Mutating a nanobody against a Pseudomonas type II secretion system protein

An aspartate stood out at this site, set in a threonine-rich face of beta strands with a lysine nearby. That face belonged to the target, a Pseudomonas type II secretion system protein, and the binder was a nanobody. Every structure and outcome here reflects a computed prediction of the interface, with nothing measured at the bench.

Target sequence: MFFLPGMLKAREDSKLSTAITQLQKDFPGAIARQVSRTNTCSTTTITAAKLKERGLPDLTVWNTAWTVDAVTSNQVTISYTIDSTDTNAAADLATALNQSNNIVKNSATATGNTKVTVAYRCN

Starting nanobody: QVQLQESGGGLVQPGGSLRLSCAASGSTSSIHRMGWYRQAPGKQRELVAAILDNGFIVYADSVKGRFTISRDNAKNTVYLQMNSLKPEDTAVYYCTAREWYSEEDYWGQGTQVTVSS

Backbone model:
Amino acid sequence: MFFLPGMLKAREDSKLSTAITQLQKDFPGAIARQVSRTNTCSTTTITAAKLKERGLPDLTVWNTAWTVDAVTSNQVTISYTIDSTDTNAAADLATALNQSNNIVKNSATATGNTKVTVAYRCN
Amino acid sequence: QVQLQESGGGLVQPGGSLRLSCAASGSTSSIHRMGWYRQAPGKQRELVAAILDNGFIVYADSVKGRFTISRDNAKNTVYLQMNSLKPEDTAVYYCTAREWYSEEDYWGQGTQVTVSS
């Protein structure tokens, strides 16, 4: 299959758009549903496995891992990894997430171009 | 395997301070998160603070502003500075570490912190 340079960029832009939607909408939705099911936000009730049961994908849009890094009584921290040829992907993702009302304010943090870490409220 | 050794617990009066240390040894290259949990008698373990390999820090609301987590990467050691201690902070404090691909933590043996008059 042959790809023109503009088509490769469009595919990466589509992945970025999907990742933004997942992290702005699907992750907080899955967290809310899990909290509603268990009436608690804790390390034992909020795990990657449980959130996948609530409908989250097994992998990021780049077919890499995402993780639940920390859970307090009111907050869940997620890392979402990136394997993109767009060298601005992590920065753009963090910028888009920090404009969302669905995350802890200004919590989205890019690490180089390899991941974004973000926090969600869970109660 | 990762081994965790806590130190710095003890008895202190309300308003006092303690500093906990946790040294990680063994196969430490894949650790992406270190942190502290605590467990009081009759309660479930709760996360107190965590620090990720990218410097992202999480605190429980009950300790925010009073506790500070920090890390010495050269020593694979994490610290918890606990100021303005209250009786409610009395618990066994456990150091934990999590590897990049795991949902399971390594756990230290715990160090007792007692805040009492």
């Amino acid at each position: 299959m042959f790809f023109l340079p503009g088509m490769l960029k469009a595919r990466e832009d589509s992945k970025l758009s999907t990742a933004i939607t997942q992290l702005q909408k699907d992750f907080p939705g899955a967290i809310a549903r899990q909290v509603s099911r268990t009436n608690t936000c804790s390390t034992t009730t909020i795990t990657a496995a449980k959130l996948k049961e609530r409908g989250l994908p097994d992998l990021t849009v780049w077919n890499t891992a995402w993780t639940v890094d920390a859970v307090t009584s009111n907050q869940v921290t997620i890392s979402y990894t990136i394997d993109s040829t767009d060298t601005n992907a992590a920065a753009d993702l963090a910028t888009a997430l920090n404009q969302s009302n669905n995350i802890v304010k200004n919590s989205a943090t890019a690490t180089g171009n390899t991941k974004v870490t973000v926090a969600y409220r869970c109660n | 395997q990762v081994q965790l050794q806590e130190s710095g617990g003890g008895l202190v009066q309300p308003g006092g301070s303690l500093r906990l240390s946790c040294a990680a040894s063994g196969s430490t290259s894949s650790i992406h998160r270190m942190g502290w949990y605590r467990q009081a008698p009759g309660k479930q373990r709760e996360l107190v603070a965590a620090i990720l390999d990218n410097g992202f820090i999480v605190y429980a609301d009950s300790v925010k502003g009073r506790f500070t987590i920090s890390r010495d990467n050269a020593k694979n050691t994490v610290y918890l500075q606990m100021n303005s201690l209250k009786p409610e902070d009395t618990a066994v404090y456990y150091c934990t570490a999590r590897e990049w691909y795991s949902e399971e933590d390594y756990w230290g043996q715990g160090t007792q912190v007692t805040v009492s008059s």

Numbering runs sequentially along each chain, without an antibody scheme. The aspartate was target D69 and the lysine target K115. All mutations were in the nanobody, and each mutant was built on and compared with the incumbent, the best design up to that point.

1. F56R, W100S and E103F came first. F56 in CDR2 had rested on target T77 and T117. In CDR3, W100 had covered target T81 and K115, and E103 had hydrogen-bonded to the backbone of target A48 and A49. The prediction against the target was strongly unfavorable. No reliable pose emerged, perhaps because so many contacts were disturbed together.

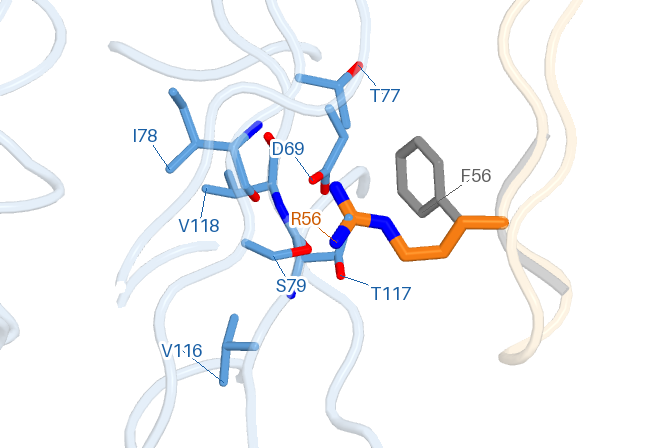
F56R overlaid on the earlier pose near target T77 and T117, with the old side chain gray, the new one orange and target residues blue. These views use one predicted model apiece and draw its polar contacts as dashes; some don't hold up in repeat predictions, and the text doesn't count them.

2. D53Y and Y59N both lay in CDR2, where D53 had formed a salt bridge with target K115 and Y59 had grazed target T72. The predicted binding call was much weaker than the incumbent. The complex could not be placed confidently. Tyrosine lacks the charge to pair with lysine, a plausible cause, though Y59N may have contributed.

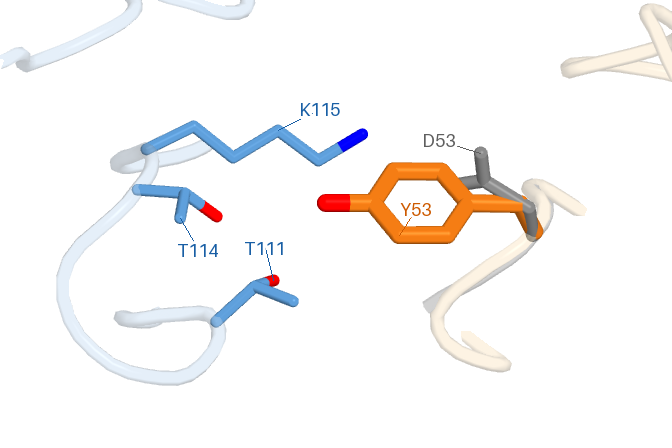
D53Y overlaid on the earlier pose near target T111, T114 and K115.

3. F56R was paired with Y101N, replacing the ring on target T77 and T117 and a CDR3 tyrosine with no steady contact. In this binder, the pair boosted predicted binding and became the incumbent. R56 still packed on target T117 and hydrogen-bonded to T109 and the S107 backbone, while N101 brushed target A65 and T67. Arginine's reach may have suited this polar patch, and F56R alone evidently did not explain mutant 1.

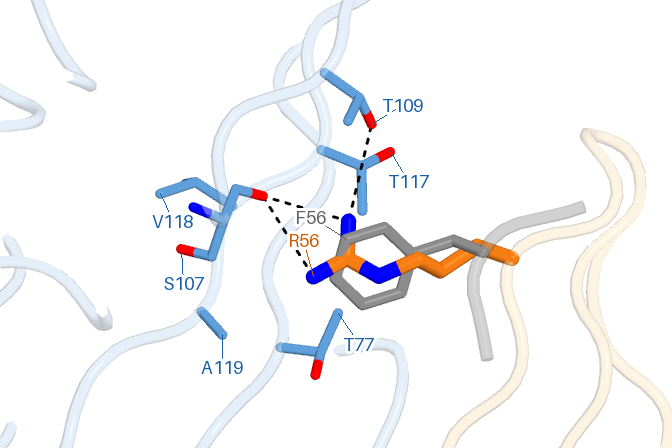
F56R among target S107, T109 and T117.

4. D53W and Y59F replaced the partner of target K115 and removed the hydroxyl from the ring beside target T72. My read of the prediction: probably a large loss in affinity. There was no convincing pose. Y59F was conservative, so I suspected the bulky, uncharged tryptophan more.

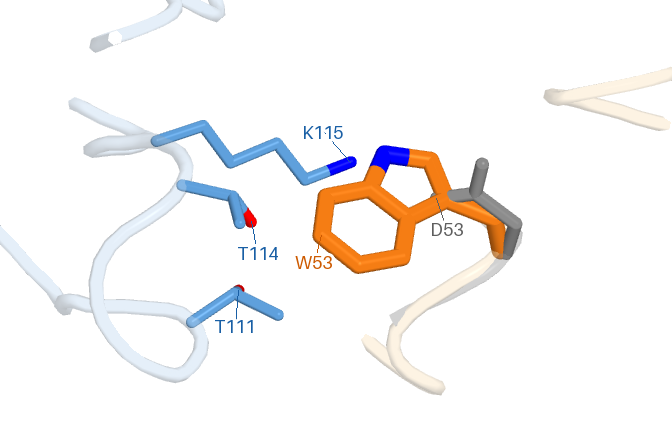
D53W overlaid on the earlier pose near target T111, T114 and K115.

5. D53N and R98H changed the salt bridge to target K115 and the CDR3 arginine that hydrogen-bonded to the backbone of target V68. With both included, the binder was expected to badly underperform the incumbent. Its placement was uncertain. Asparagine keeps aspartate's shape without its charge, and histidine is shorter than arginine, so either contact could have failed.

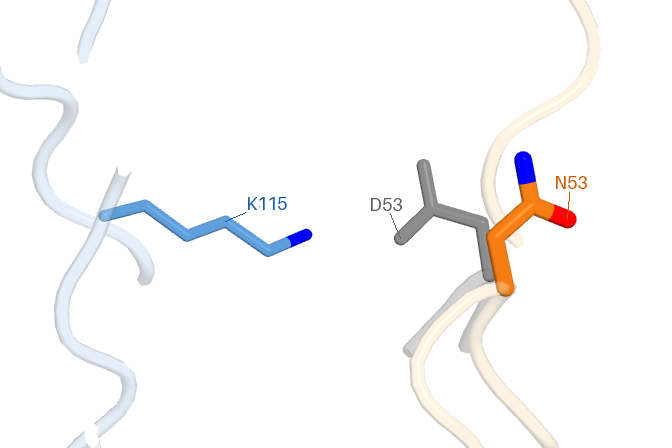
D53N overlaid on the earlier pose beside target K115.

6. W100L and E103G shrank CDR3 side chains. W100 had packed on target T67, T81 and K115, while E103 had lain against target A48 and A49, bonding to the latter's backbone. Placed in the incumbent, they shifted predicted binding sharply for the worse. No dependable pose remained. Lost packing and a floppier, glycine-containing loop were both possible reasons.

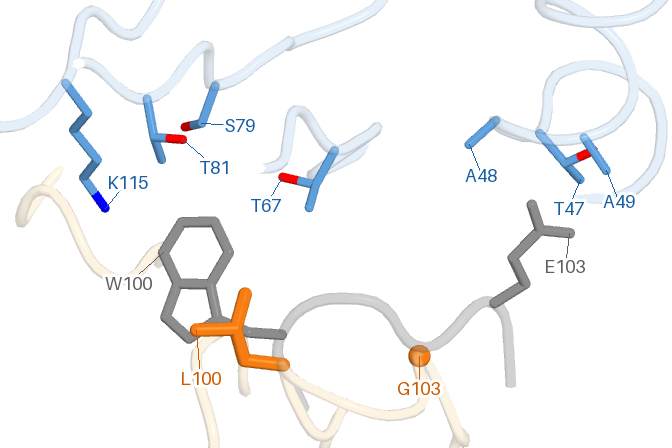
W100L and E103G overlaid on the earlier pose near target A48, A49, T81 and K115.

7. L52I and Y59Q altered the CDR2 leucine lying on target D69 and the tyrosine skimming target T72. Against the target, this was computed to be highly unfavorable. The binding mode was unresolved. Isoleucine branches closer to the backbone and might have fitted poorly, or the ring at 59 might have supported the nanobody itself.

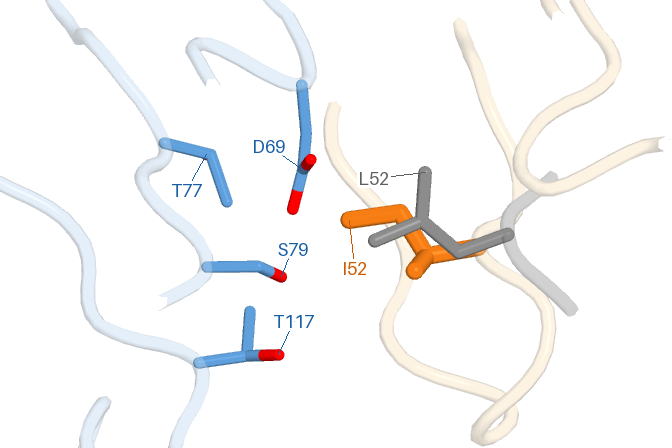
L52I near target D69, T77, S79 and T117.

8. M34L in CDR1, A50V in CDR2 and S102D in CDR3 changed residues with no steady target contact. The modelled binding call was an improvement, and all three were carried forward. Only V50 reached the target, lightly, at D69 and A70. R56 gained a hydrogen bond to the target T117 backbone, while E103 lost its packing on target A48 and its bond to A49. These shifts did not clearly explain the gain.

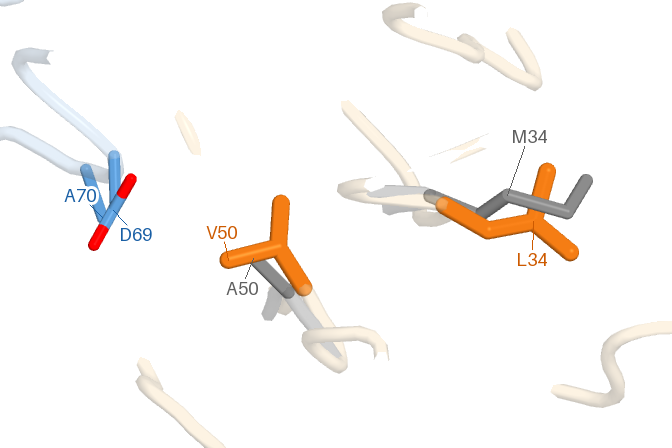
A50V and M34L with target D69 and A70.

9. R56Y and R98M removed arginines that had hydrogen-bonded to the target, R56 at S107, T109 and T117 and R98 at V68. In this binder, they reduced predicted binding. Y56 packed on target T77 and T117, M98 only skimmed target T67 through D69, and binder N54 lost its bond to target T117. Methionine's side chain cannot donate a hydrogen bond to backbone, which may have been part of the cost.

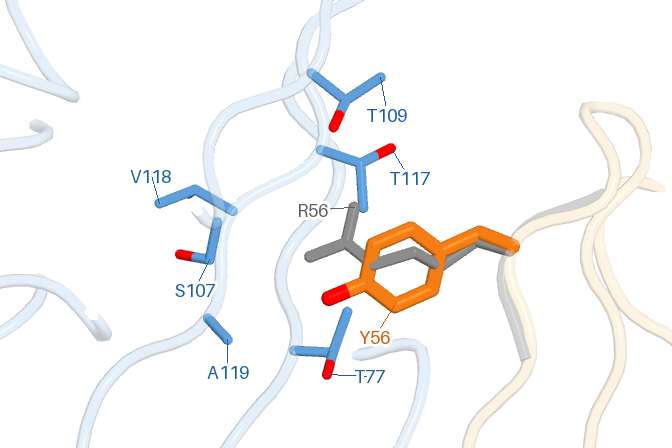
R56Y among target T77, S107, T109 and T117.

10. H32N and R33I changed CDR1 residues that had both packed on and hydrogen-bonded to target D69, R33 through that residue's backbone. I read the prediction as probably no real difference, and the incumbent stayed. I33 still packed on target D69, N32 barely reached target K115, and W100 came off target T67. Those hydrogen bonds seemed dispensable in this combination, unless opposing effects cancelled.

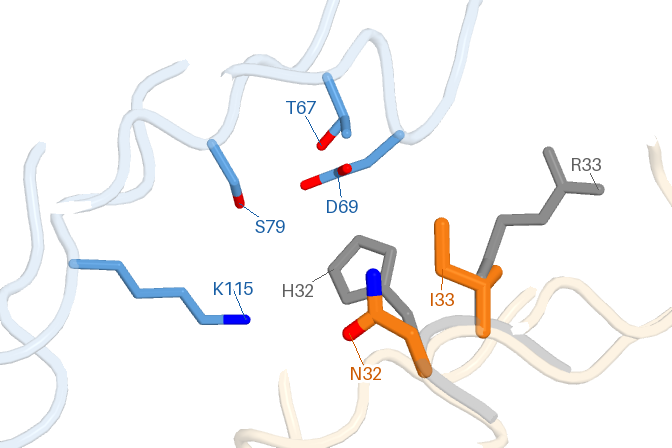
H32N and R33I near target T67, D69 and K115.

11. H32S and V58S put serines in place of the histidine on target D69 and the CDR2 valine on target A70. With these included, the binder was predicted to fall far behind the incumbent. No trustworthy pose was found. Since position 32 had just tolerated a change, I leaned toward lost hydrophobic packing at 58 as the reason.

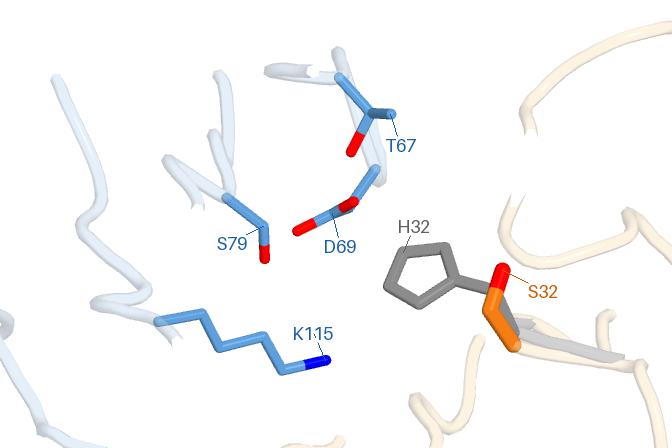
H32S overlaid on the earlier pose near target T67, D69 and K115.

12. L52H, R56N and V58T reworked CDR2, where L52 had touched target D69, R56 target S107, T109 and T117, and V58 target A70. In the incumbent, they moved computed binding steeply downward. The pose was indeterminate. Each mutation traded nonpolar surface for a compact polar group, which may have weakened the packing.

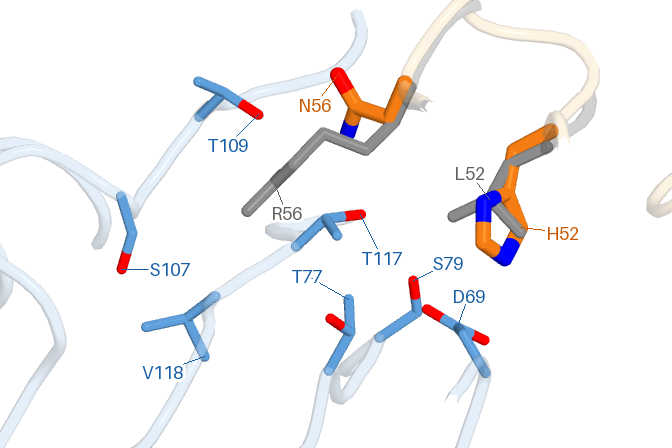
R56N and L52H overlaid on the earlier pose near target D69, T109 and T117.

13. V58A and Y59R changed the neighbors facing target A70 and, loosely, T72. The forecast against the target was very unfavorable. The nanobody found no confident position. Alanine might have left a gap over target A70, consistent with the other mutants lacking V58, but the added charge at 59 confounded this.

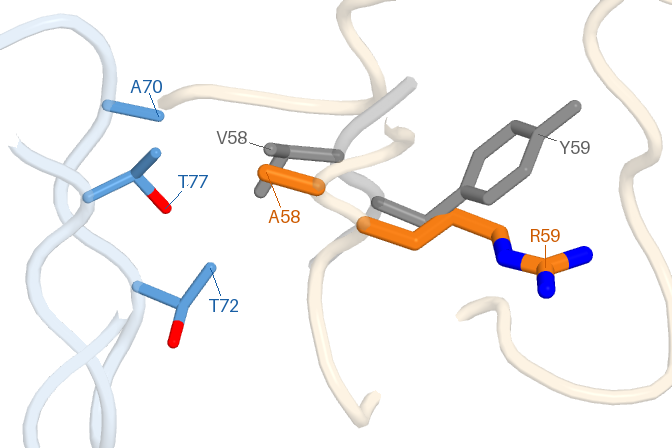
V58A and Y59R near target A70, T72 and T77.

14. R56F and N101S replaced the arginine bonded to target S107, T109 and T117 and the asparagine just reaching target A65. The predicted call was binding far below the incumbent's. F56 returned to target T77 and T117 without the hydrogen bonds, and S101 had no steady contact. As in mutant 9, a ring at 56 accompanied a loss, though the second mutation could have mattered.

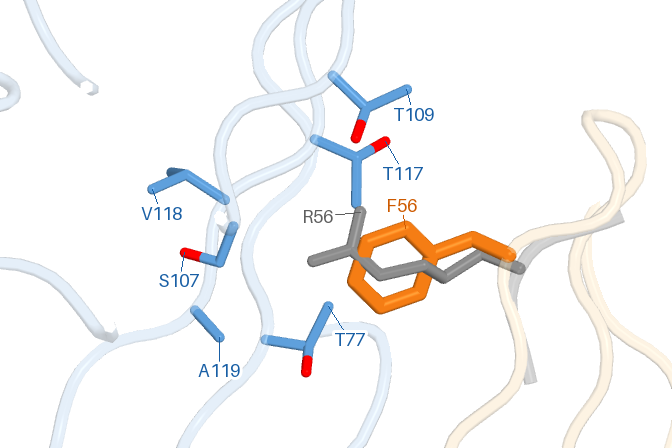
R56F among target T77, S107, T109 and T117.

15. D53N, Y59F and R98K were conservative changes to residues touching target K115, T72 and V68, respectively. In this binder, they greatly reduced expected binding. No credible pose resulted. Lysine preserved the positive charge at 98, which suggested that the acid at 53, arginine's geometry or the tyrosine hydroxyl was needed.

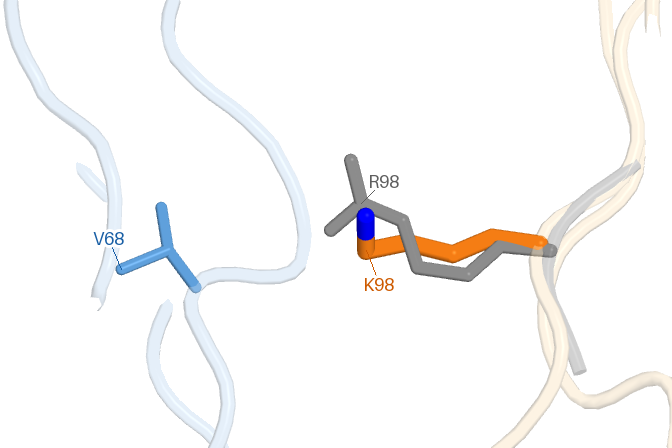
R98K overlaid on the earlier pose beside target V68.

16. H32Y, V50A and W100S enlarged the residue on target D69, undid the valine near target D69 and A70, and removed the ring on target T67, T81 and K115. My reading was a probable steep loss in predicted affinity. The pose was unreliable. This mutant shared the loss of tryptophan with mutants 1 and 6, although crowding at 32 was also conceivable.

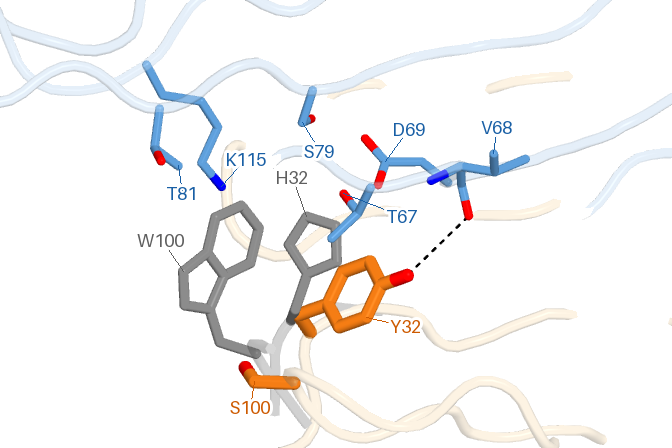
H32Y and W100S near target T67, D69, T81 and K115.

17. R33I and R56L replaced the arginine on target D69 and the arginine bonded to target S107, T109 and T117. With both included, the binder was predicted to outbind the incumbent, and it took over. I33 packed on target D69 and L56 on target T117, without the arginines' hydrogen bonds. Position 56 therefore did not require those bonds. Aliphatic packing, or less positive charge near target K115, may have helped.

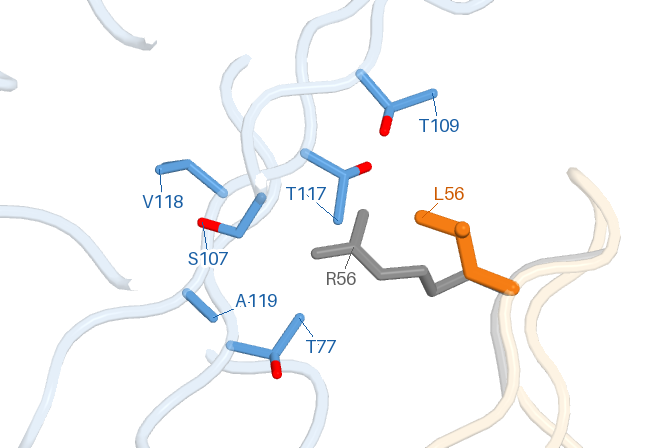
R56L among target T77, S107, T109 and T117.

18. R98T and N101D changed the hydrogen-bond donor to the target V68 backbone and the asparagine now packed on target A65. Placed in the incumbent, they shifted modelled binding heavily in the wrong direction. There was no firm pose. Threonine was probably too short, and another acid beside binder D102 and E103 might have strained the loop.

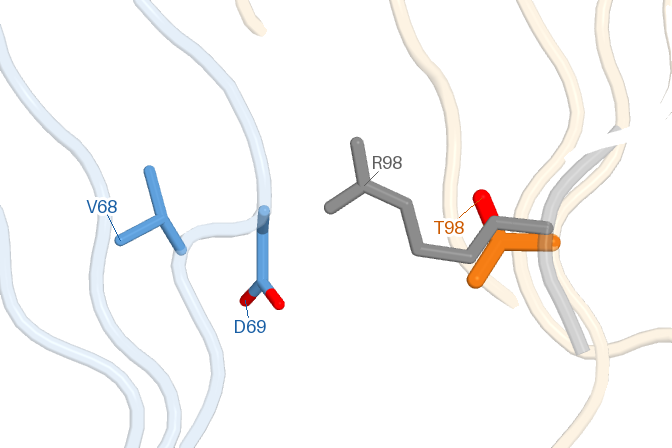
R98T overlaid on the earlier pose near target V68 and D69.

19. L52E and R98N replaced the leucine on target D69 and the arginine bonded to target V68. The computed effect was strongly unfavorable. No well-defined complex formed in the prediction. Glutamate beside target D69 would invite repulsion, and asparagine probably lacked arginine's reach.

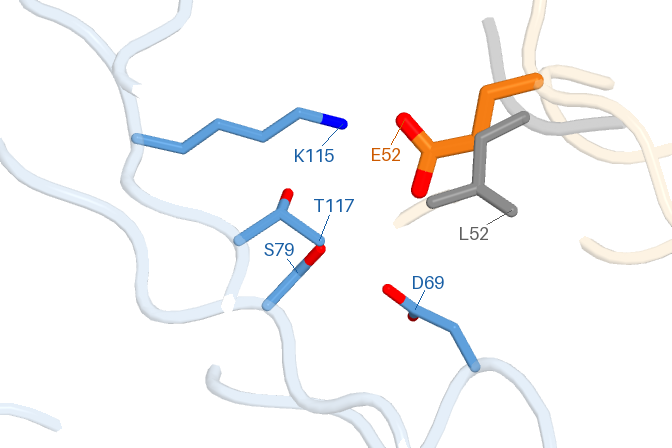
L52E overlaid on the earlier pose near target D69, S79 and K115.

Mutant 17 was the best overall, with a confident interface and predicted binding far better than the start. It carried R33I, M34L, A50V, F56L, Y101N and S102D.

Final nanobody: QVQLQESGGGLVQPGGSLRLSCAASGSTSSIHILGWYRQAPGKQRELVAVILDNGLIVYADSVKGRFTISRDNAKNTVYLQMNSLKPEDTAVYYCTAREWNDEEDYWGQGTQVTVSS

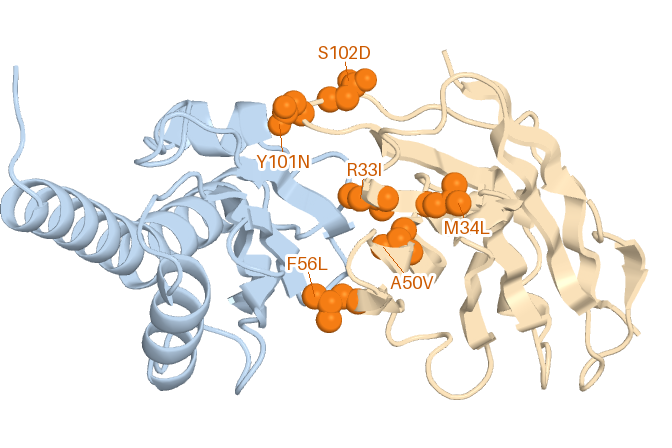
The final complex, with the target pale blue, the nanobody pale orange and side chains that differ from the start as orange spheres.

For this target, the predictions favored an acid at binder 53 for target K115, arginine at 98 for the V68 backbone, leucine at 52 over D69 and valine at 58 over A70. Every mutant changing one of those fared worse, though always alongside other mutations. Around target D69, H32 supplied a hydrogen bond and isoleucine sufficed at 33. Leucine or arginine at 56, against target T117, appeared in better designs than aromatic rings did.

The final model also had binder N54 bonded to target T111 and T117, N101 on target A65, and E103 salt-bridged to target K52. From the framework, Y37, L47 and D61 met target T43, A70 and N74, respectively, and were never varied.

The predictions argued against neutralizing D53, shortening R98, or making 52 and 58 polar. They also favored keeping Y59 and W100, although Y59 had barely reached the target and W100 was not among the final contacts.